The target is a DUF2891 family protein from Bacteroidota.

Target sequence: MKYYLAALLVTTSLCFSQQLTEVQAVALAKLPMKCLQQEYPNKLSQMLADSTELAGPKTLHPAFYGCFDWHSSVHGHWSLVYLLNRFPNLAGREEIINKLKINLSKENIAQEIAYLNKKPL

Starting nanobody, numbered sequentially like the target: QVQLVESGGGPVEAGGSLRLSCAASGRTSSIDVMAWFRQAPGKEREFLSVLNLDTGSTSIADSVKGRFTMSRDPAKITVYLQMNGLKPEDTAVYYCAAADSVLPVLLKDKYYYDDWGQGTQVTVSS

In silico complex, binder last:
């Protein structure tokens, strides 16, 4: 009984210690790298006060317009940042950082914050 | 466009101190962060320190913490690297870099920075 429980704890620890490989990390980066700057298709969910608020996804969400909707865009950015930090020698690192810098520019982030401050009733 | 000019390098004896300067010119209103890197012969460019020009906050690499301090001139876009207790392994070309955004998790990555100085040589003799 005691040795079985100790063996079980050891095996569960070993299972949880498995880590992503760099090959898997490059594969995981492919989707966000494809979609982060792809404006359409897009699911905008917002309430318009009048016609002056009509605008396309990139105009409304200049940082987070890609990957179909705002949530997927934010998750795509987070995924790339995670992979860059986890894999210091990640293949394609320069291209990933360049795409993040374009989308997450100071101006784009300021407009995203302004959008959030206008949340509808 | 931003131009960065480093100065203050040169030879120094082990245990000595140097203060590097980096002056920015051009479209300096777009600069949000400035950083110091170094590159020893045969090695990759290594992050040393970064300063946020709006908040004044700094971050410094563990390898030089306690010996190197980054600061800025409050009147202009100039940053400094104070290097104390210099060792022969600190021999390198020291680079100043600048970026127009603050993405904290990326500030240690050389690919984050768009603008670079030409570098200044620091040579620490034993």
């Amino acid at each position: 009984m005691k040795y079985y429980l100790a063996a079980l704890l050891v095996t569960t620890s070993l299972c949880f210690s498995q880590q992503l490989t760099e090959v898997q990390a490059v594969a995981l980066a492919k989707l966000p790298m494809k979609c982060l700057q792809q404006e359409y298709p897009n699911k905008l969910s917002q309430m318009l006060a009048d016609s002056t608020e009509l605008a396309g996804p990139k105009t409304l969400h200049p940082a987070f317009y890609g990957c179909f909707d705002w949530h997927s865009s934010v998750h795509g950015h987070w995924s790339l940042v995670y992979l860059l930090n986890r894999f210091p020698n990640l293949a394609g690192r320069e291209e990933i950082i360049n795409k993040l810098k374009i989308n997450l520019s100071k101006e784009n982030i300021a407009q995203e914050i302004a959008y959030l401050n206008k949340k509808p009733l | 466009q931003v131009q960065l000019v480093e100065s203050g390098g040169g030879p120094v004896e082990a245990g000595g101190s140097l203060r590097l300067s980096c002056a920015a010119s051009g479209r300096t209103s777009s600069i949000d962060v400035m950083a110091w890197f170094r590159q020893a012969p045969g090695k990759e460019r290594e992050f040393l320190s970064v300063l946020n020009l709006d908040t004044g906050s700094t971050s410094i690499a563990d390898s030089v913490k306690g010996r190197f301090t980054m600061s800025r001139d409050p009147a202009k876009i100039t940053v400094y690297l104070q290097m104390n207790g210099l060792k022969p392994e600190d021999t390198a070309v020291y680079y100043c870099a600048a970026a127009d955004s603050v993405l904290p998790v990326l500030l240690k990555d050389k690919y984050y920075y768009d603008d670079w100085g030409q570098g200044t040589q620091v040579t620490v003799s034993s």

All structures and outcomes here are computed predictions, with no experimental confirmation.

## Step 1: L103W/Y111Q

Problem: In the binder's CDR3 loop, L103 rests on target L104, and Y111 on target R93, E94 and I97. Would L103W/Y111Q be worth keeping?

Solution: No, predicted binding declines sharply, and the starting design remains the incumbent, or best so far. No reliable pose emerges. Tryptophan's bulk or the loss of tyrosine's ring could be responsible.

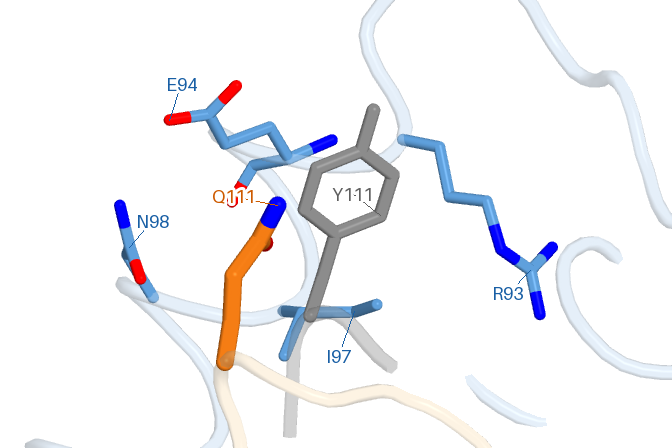
Y111Q beside target R93, E94, I97 and N98, with the old side chain gray, the new one orange and the target's residues blue. Throughout, dashed lines are the polar contacts of just the one model drawn; the description keeps to bonds found in a majority of the models.

## Step 2: L106Y/D109N

Problem: Binder L106 grazes target L84 and L100, while D109 lies against target I97 and R93, forming a salt bridge with the arginine. Should L106Y/D109N improve the binder?

Solution: No, expect a steep decline. The binding arrangement becomes uncertain. Asparagine removes the bridge's negative charge, though the larger tyrosine may also interfere.

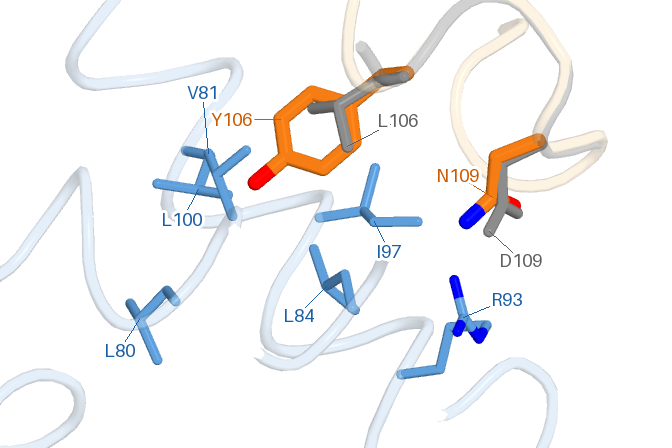
L106Y/D109N overlaid on the earlier pose, near target L84, R93, I97 and L100.

## Step 3: Y111S/Y113W

Problem: Binder Y111 covers target R93, E94 and I97, and Y113 brushes target K101. Is Y111S/Y113W predicted to be better, worse or tied?

Solution: Worse, with no dependable pose. Serine probably covers too little of that helix, but tryptophan's share cannot be separated.

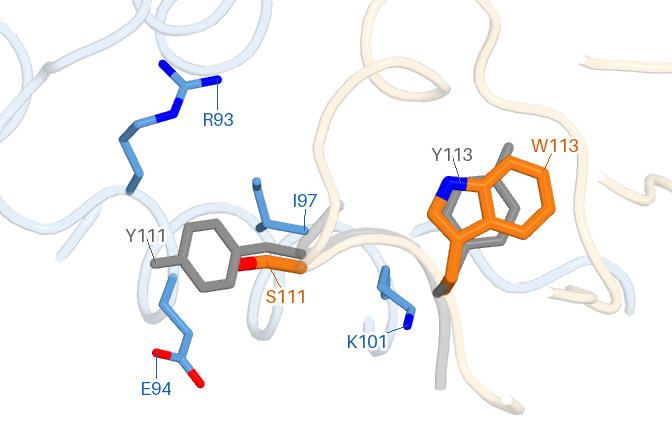
Y111S/Y113W with target R93, E94, I97 and K101.

## Step 4: A99D/L103I

Problem: In CDR3, A99 has no consistent target contact, and L103 sits on target L104. Does A99D/L103I make the binder stickier?

Solution: Yes, it is predicted to be stickier and becomes the incumbent. D99 forms a salt bridge with target K101, already paired with binder D114. I103 touches both K101 and L104. Either the added charge pairing or the broader packing could explain the gain.

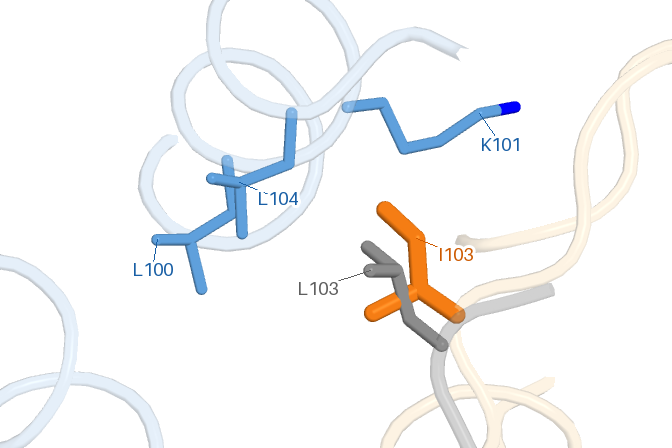
L103I beside target L100, K101 and L104.

## Step 5: I103F/Y113W

Problem: Binder I103 spans target K101 and L104, while Y113 now makes no lasting contact. Does binding rise after I103F/Y113W?

Solution: No, computed binding falls. F103 keeps target L104 but trades K101 for V81, and W113 only skims K101. The ring at 103 may fit less well than isoleucine, although neither mutation is isolated.

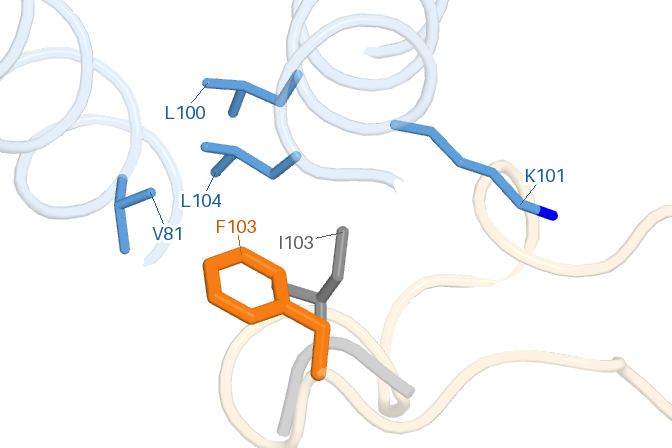
I103F among target V81, L100, K101 and L104.

## Step 6: D109Y/D114L

Problem: Binder D109 pairs with target R93 and touches I97, while D114 pairs with target K101. How would a D109Y/D114L version compare with the incumbent?

Solution: Its predicted affinity is much lower, and its placement is unresolved. Removing two acidic partners from the target's positive side chains is a plausible cause.

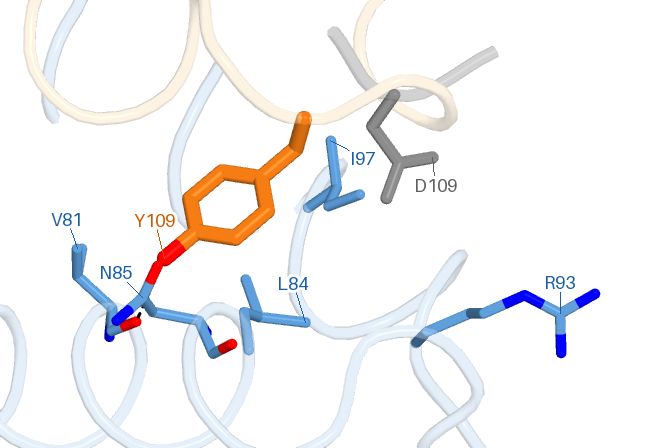
D109Y near target L84, N85, R93 and I97.

## Step 7: Y111T

Problem: Binder Y111 lies across target R93, E94 and I97. Is Y111T alone worth adopting?

Solution: No, modelled binding drops heavily, leaving no trustworthy pose. This single mutation suggests that the broad ring matters, probably because it covers isoleucine and the carbon stems of the charged residues together.

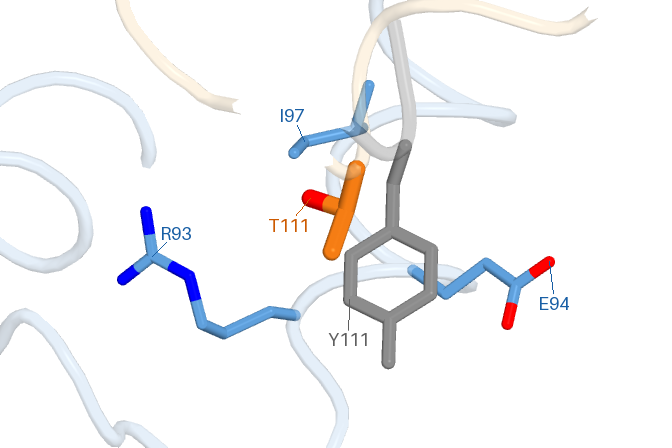
Y111T facing target R93, E94 and I97.

## Step 8: D109R

Problem: Binder D109 contacts target I97 and balances the charge of R93. Should we expect improvement from D109R?

Solution: No, expect a large decline. The binder has no convincing placement. Arginine replaces an attractive pair with two positive charges, which likely repel.

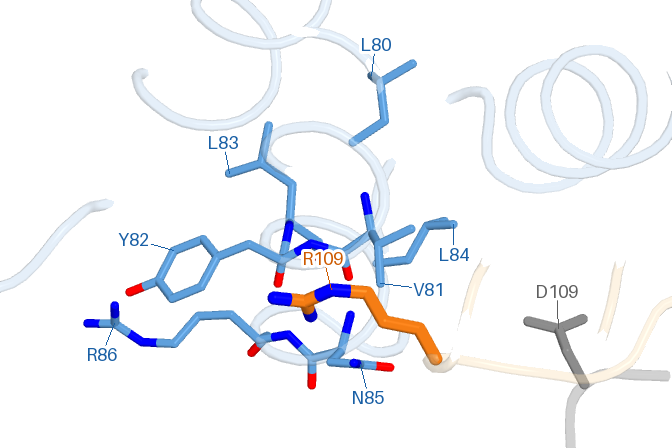
D109R overlaid on the earlier pose, beside target residues L80 through R86.

## Step 9: D109Y/Y112Q

Problem: Binder D109 engages target R93 and I97. Y112 leans on target K101 and hydrogen-bonds to it through the backbone. Does D109Y/Y112Q come out better, worse or tied?

Solution: Far worse in the prediction, without a settled pose. Losing the salt bridge, the ring against lysine, or both may be the reason.

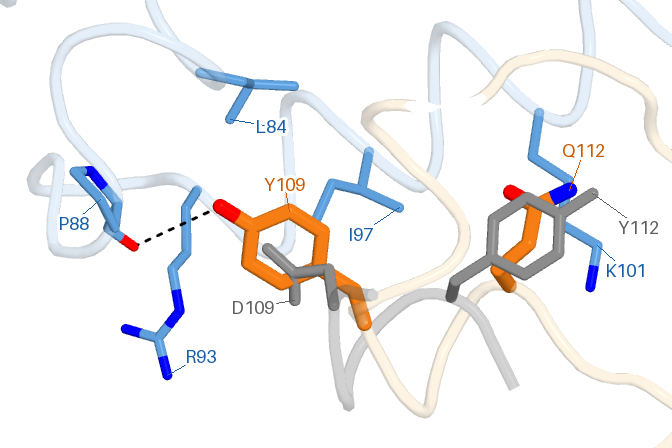
D109Y/Y112Q with target L84, P88, R93, I97 and K101.

## Step 10: S101Q/Y112F

Problem: Binder S101 only brushes target K101, which Y112 holds through packing and a backbone hydrogen bond. Does S101Q/Y112F make the binder stickier?

Solution: Yes, predicted binding strengthens, and both mutations carry forward. Binder Q101 reaches target loop residue S105, though I103 loses target L104. F112 preserves both contacts with target K101, so the hydroxyl seems dispensable. Glutamine's reach may help, but the credit cannot be divided.

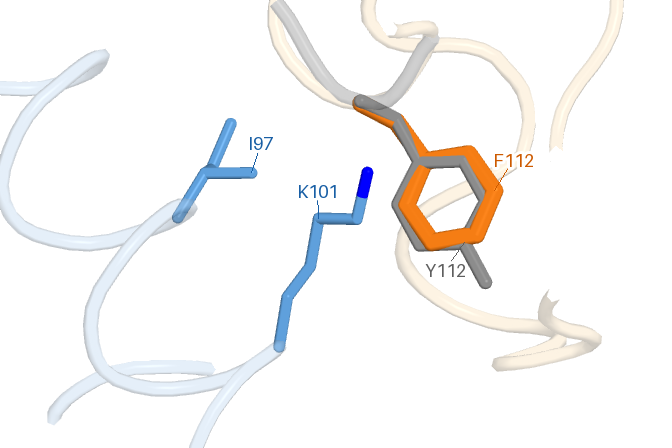
Y112F beside target I97 and K101.

## Step 11: D109P

Problem: Binder D109 still meets target R93 and I97. Does binding rise after D109P?

Solution: No, computed binding falls steeply, and no credible pose remains. Proline cannot form the salt bridge, and its rigid backbone may also distort CDR3.

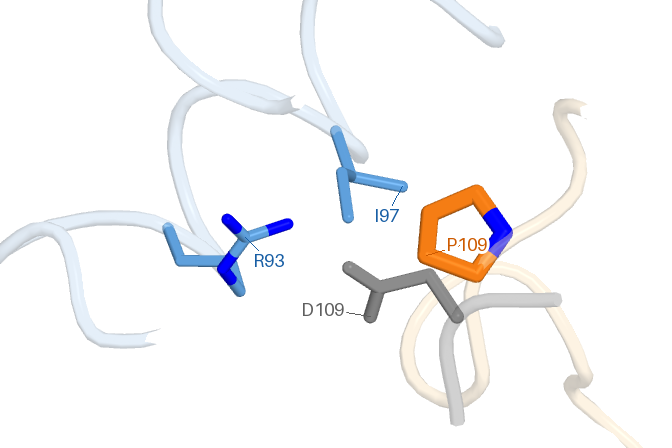
D109P overlaid on the earlier pose, near target R93 and I97.

## Step 12: V105G

Problem: Binder V105 presses against V81 in a target helix. How would affinity compare if V105G were the only change?

Solution: Predicted affinity is higher, making this the incumbent. The G105 backbone hydrogen-bonds to target N85, and binder L106 takes over packing on V81. Binder I103 regains target L104, whose backbone also gains a hydrogen bond from binder Q101. Removing the side chain probably lets the loop settle more snugly.

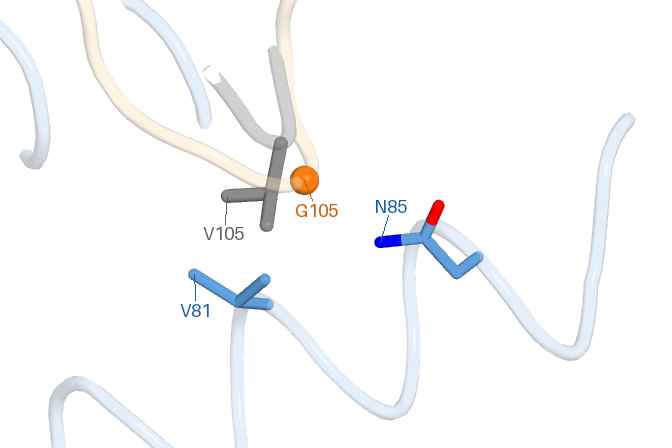
V105G beside target V81 and N85.

## Step 13: Y111D

Problem: Binder Y111 continues to cover target R93, E94 and I97. Would Y111D be worth keeping?

Solution: No, modelled binding declines. D111 forms a salt bridge with target R93, but binder L106 loses target V81 and L100, and D109 loses target I97. The extra charge pair apparently cannot replace a ring that may also brace neighboring contacts.

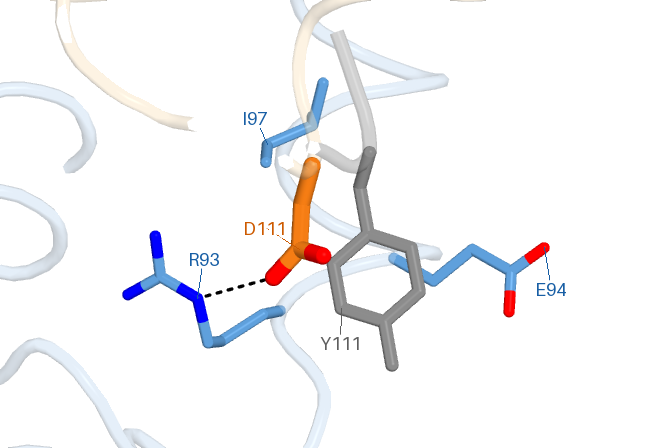
Y111D facing target R93, E94 and I97.

## Step 14: I103Y

Problem: Binder I103 nestles against target K101 and L104. Should I103Y improve the binder?

Solution: No, expect a major decline. Y103 touches target L104 and hydrogen-bonds to its backbone, but no longer packs against K101. Binder Q101 loses its hydrogen bonds to both residues' backbones. The ring probably crowds this spot, consistent with the earlier aromatic variants at 103.

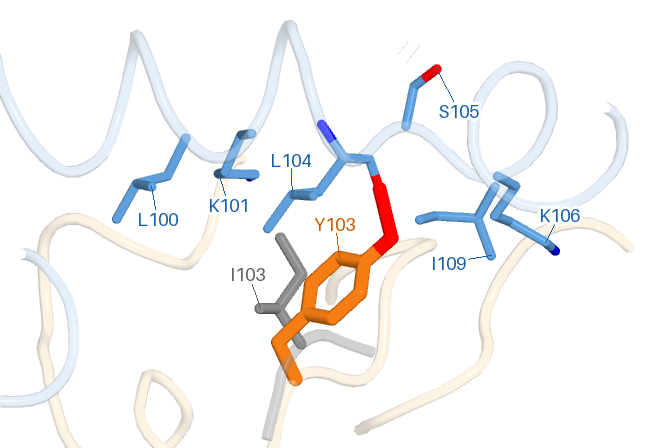
I103Y near target L100, K101, L104, S105 and K106.

## Step 15: D99F/D109W

Problem: Binder D99 and D109 form salt bridges with target K101 and R93, respectively, and D109 also touches target I97. Is D99F/D109W predicted to be better, worse or tied?

Solution: Worse, so the incumbent stands. F99 lies against target K101, and W109 spreads over target L84, P88, R93 and I97. Binder Q101 shifts from target K101 toward S105 and K106, while L106 loses target V81. Added packing seemingly fails to repay two lost salt bridges.

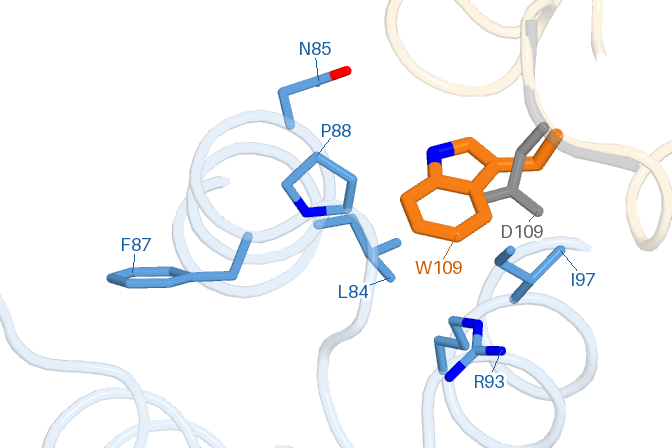
D109W among target L84, N85, F87, P88, R93 and I97.

## What the target favors

The best design, from step 12, carries A99D/S101Q/L103I/V105G/Y112F. It is predicted to bind far better than the start, with moderate confidence in its interface.

Final sequence: QVQLVESGGGPVEAGGSLRLSCAASGRTSSIDVMAWFRQAPGKEREFLSVLNLDTGSTSIADSVKGRFTMSRDPAKITVYLQMNGLKPEDTAVYYCAADDQVIPGLLKDKYFYDDWGQGTQVTVSS

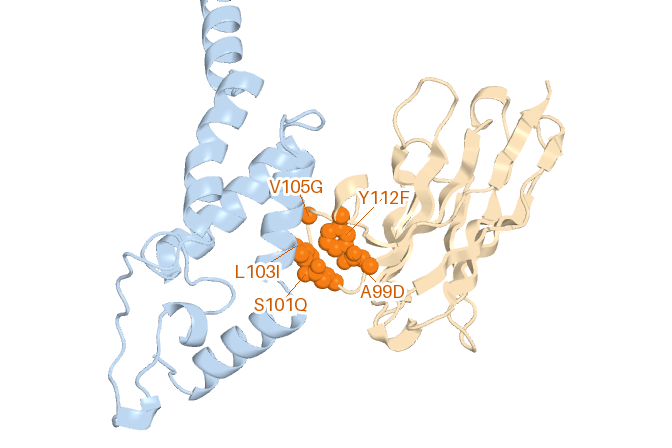
The final complex, with the target pale blue, the binder pale orange and the changed side chains as orange spheres.

The predictions favor acidic binder residues facing the target's positive charges: D109 at R93, and D99 and D114 at K101. In CDR1, D32 pairs with target K106, though it is never varied.

Packing comes from binder Y111 across target R93, E94 and I97, F112 against K101, and aliphatic I103 and L106 against L104 and V81, respectively. Glycine suits binder position 105, whose backbone meets target N85, while binder Q101 supplies hydrogen bonds to the target backbone.

The predictions argue against replacing binder D109, giving up the ring at 111, or putting an aromatic side chain at 103, though several of those comparisons involve paired mutations.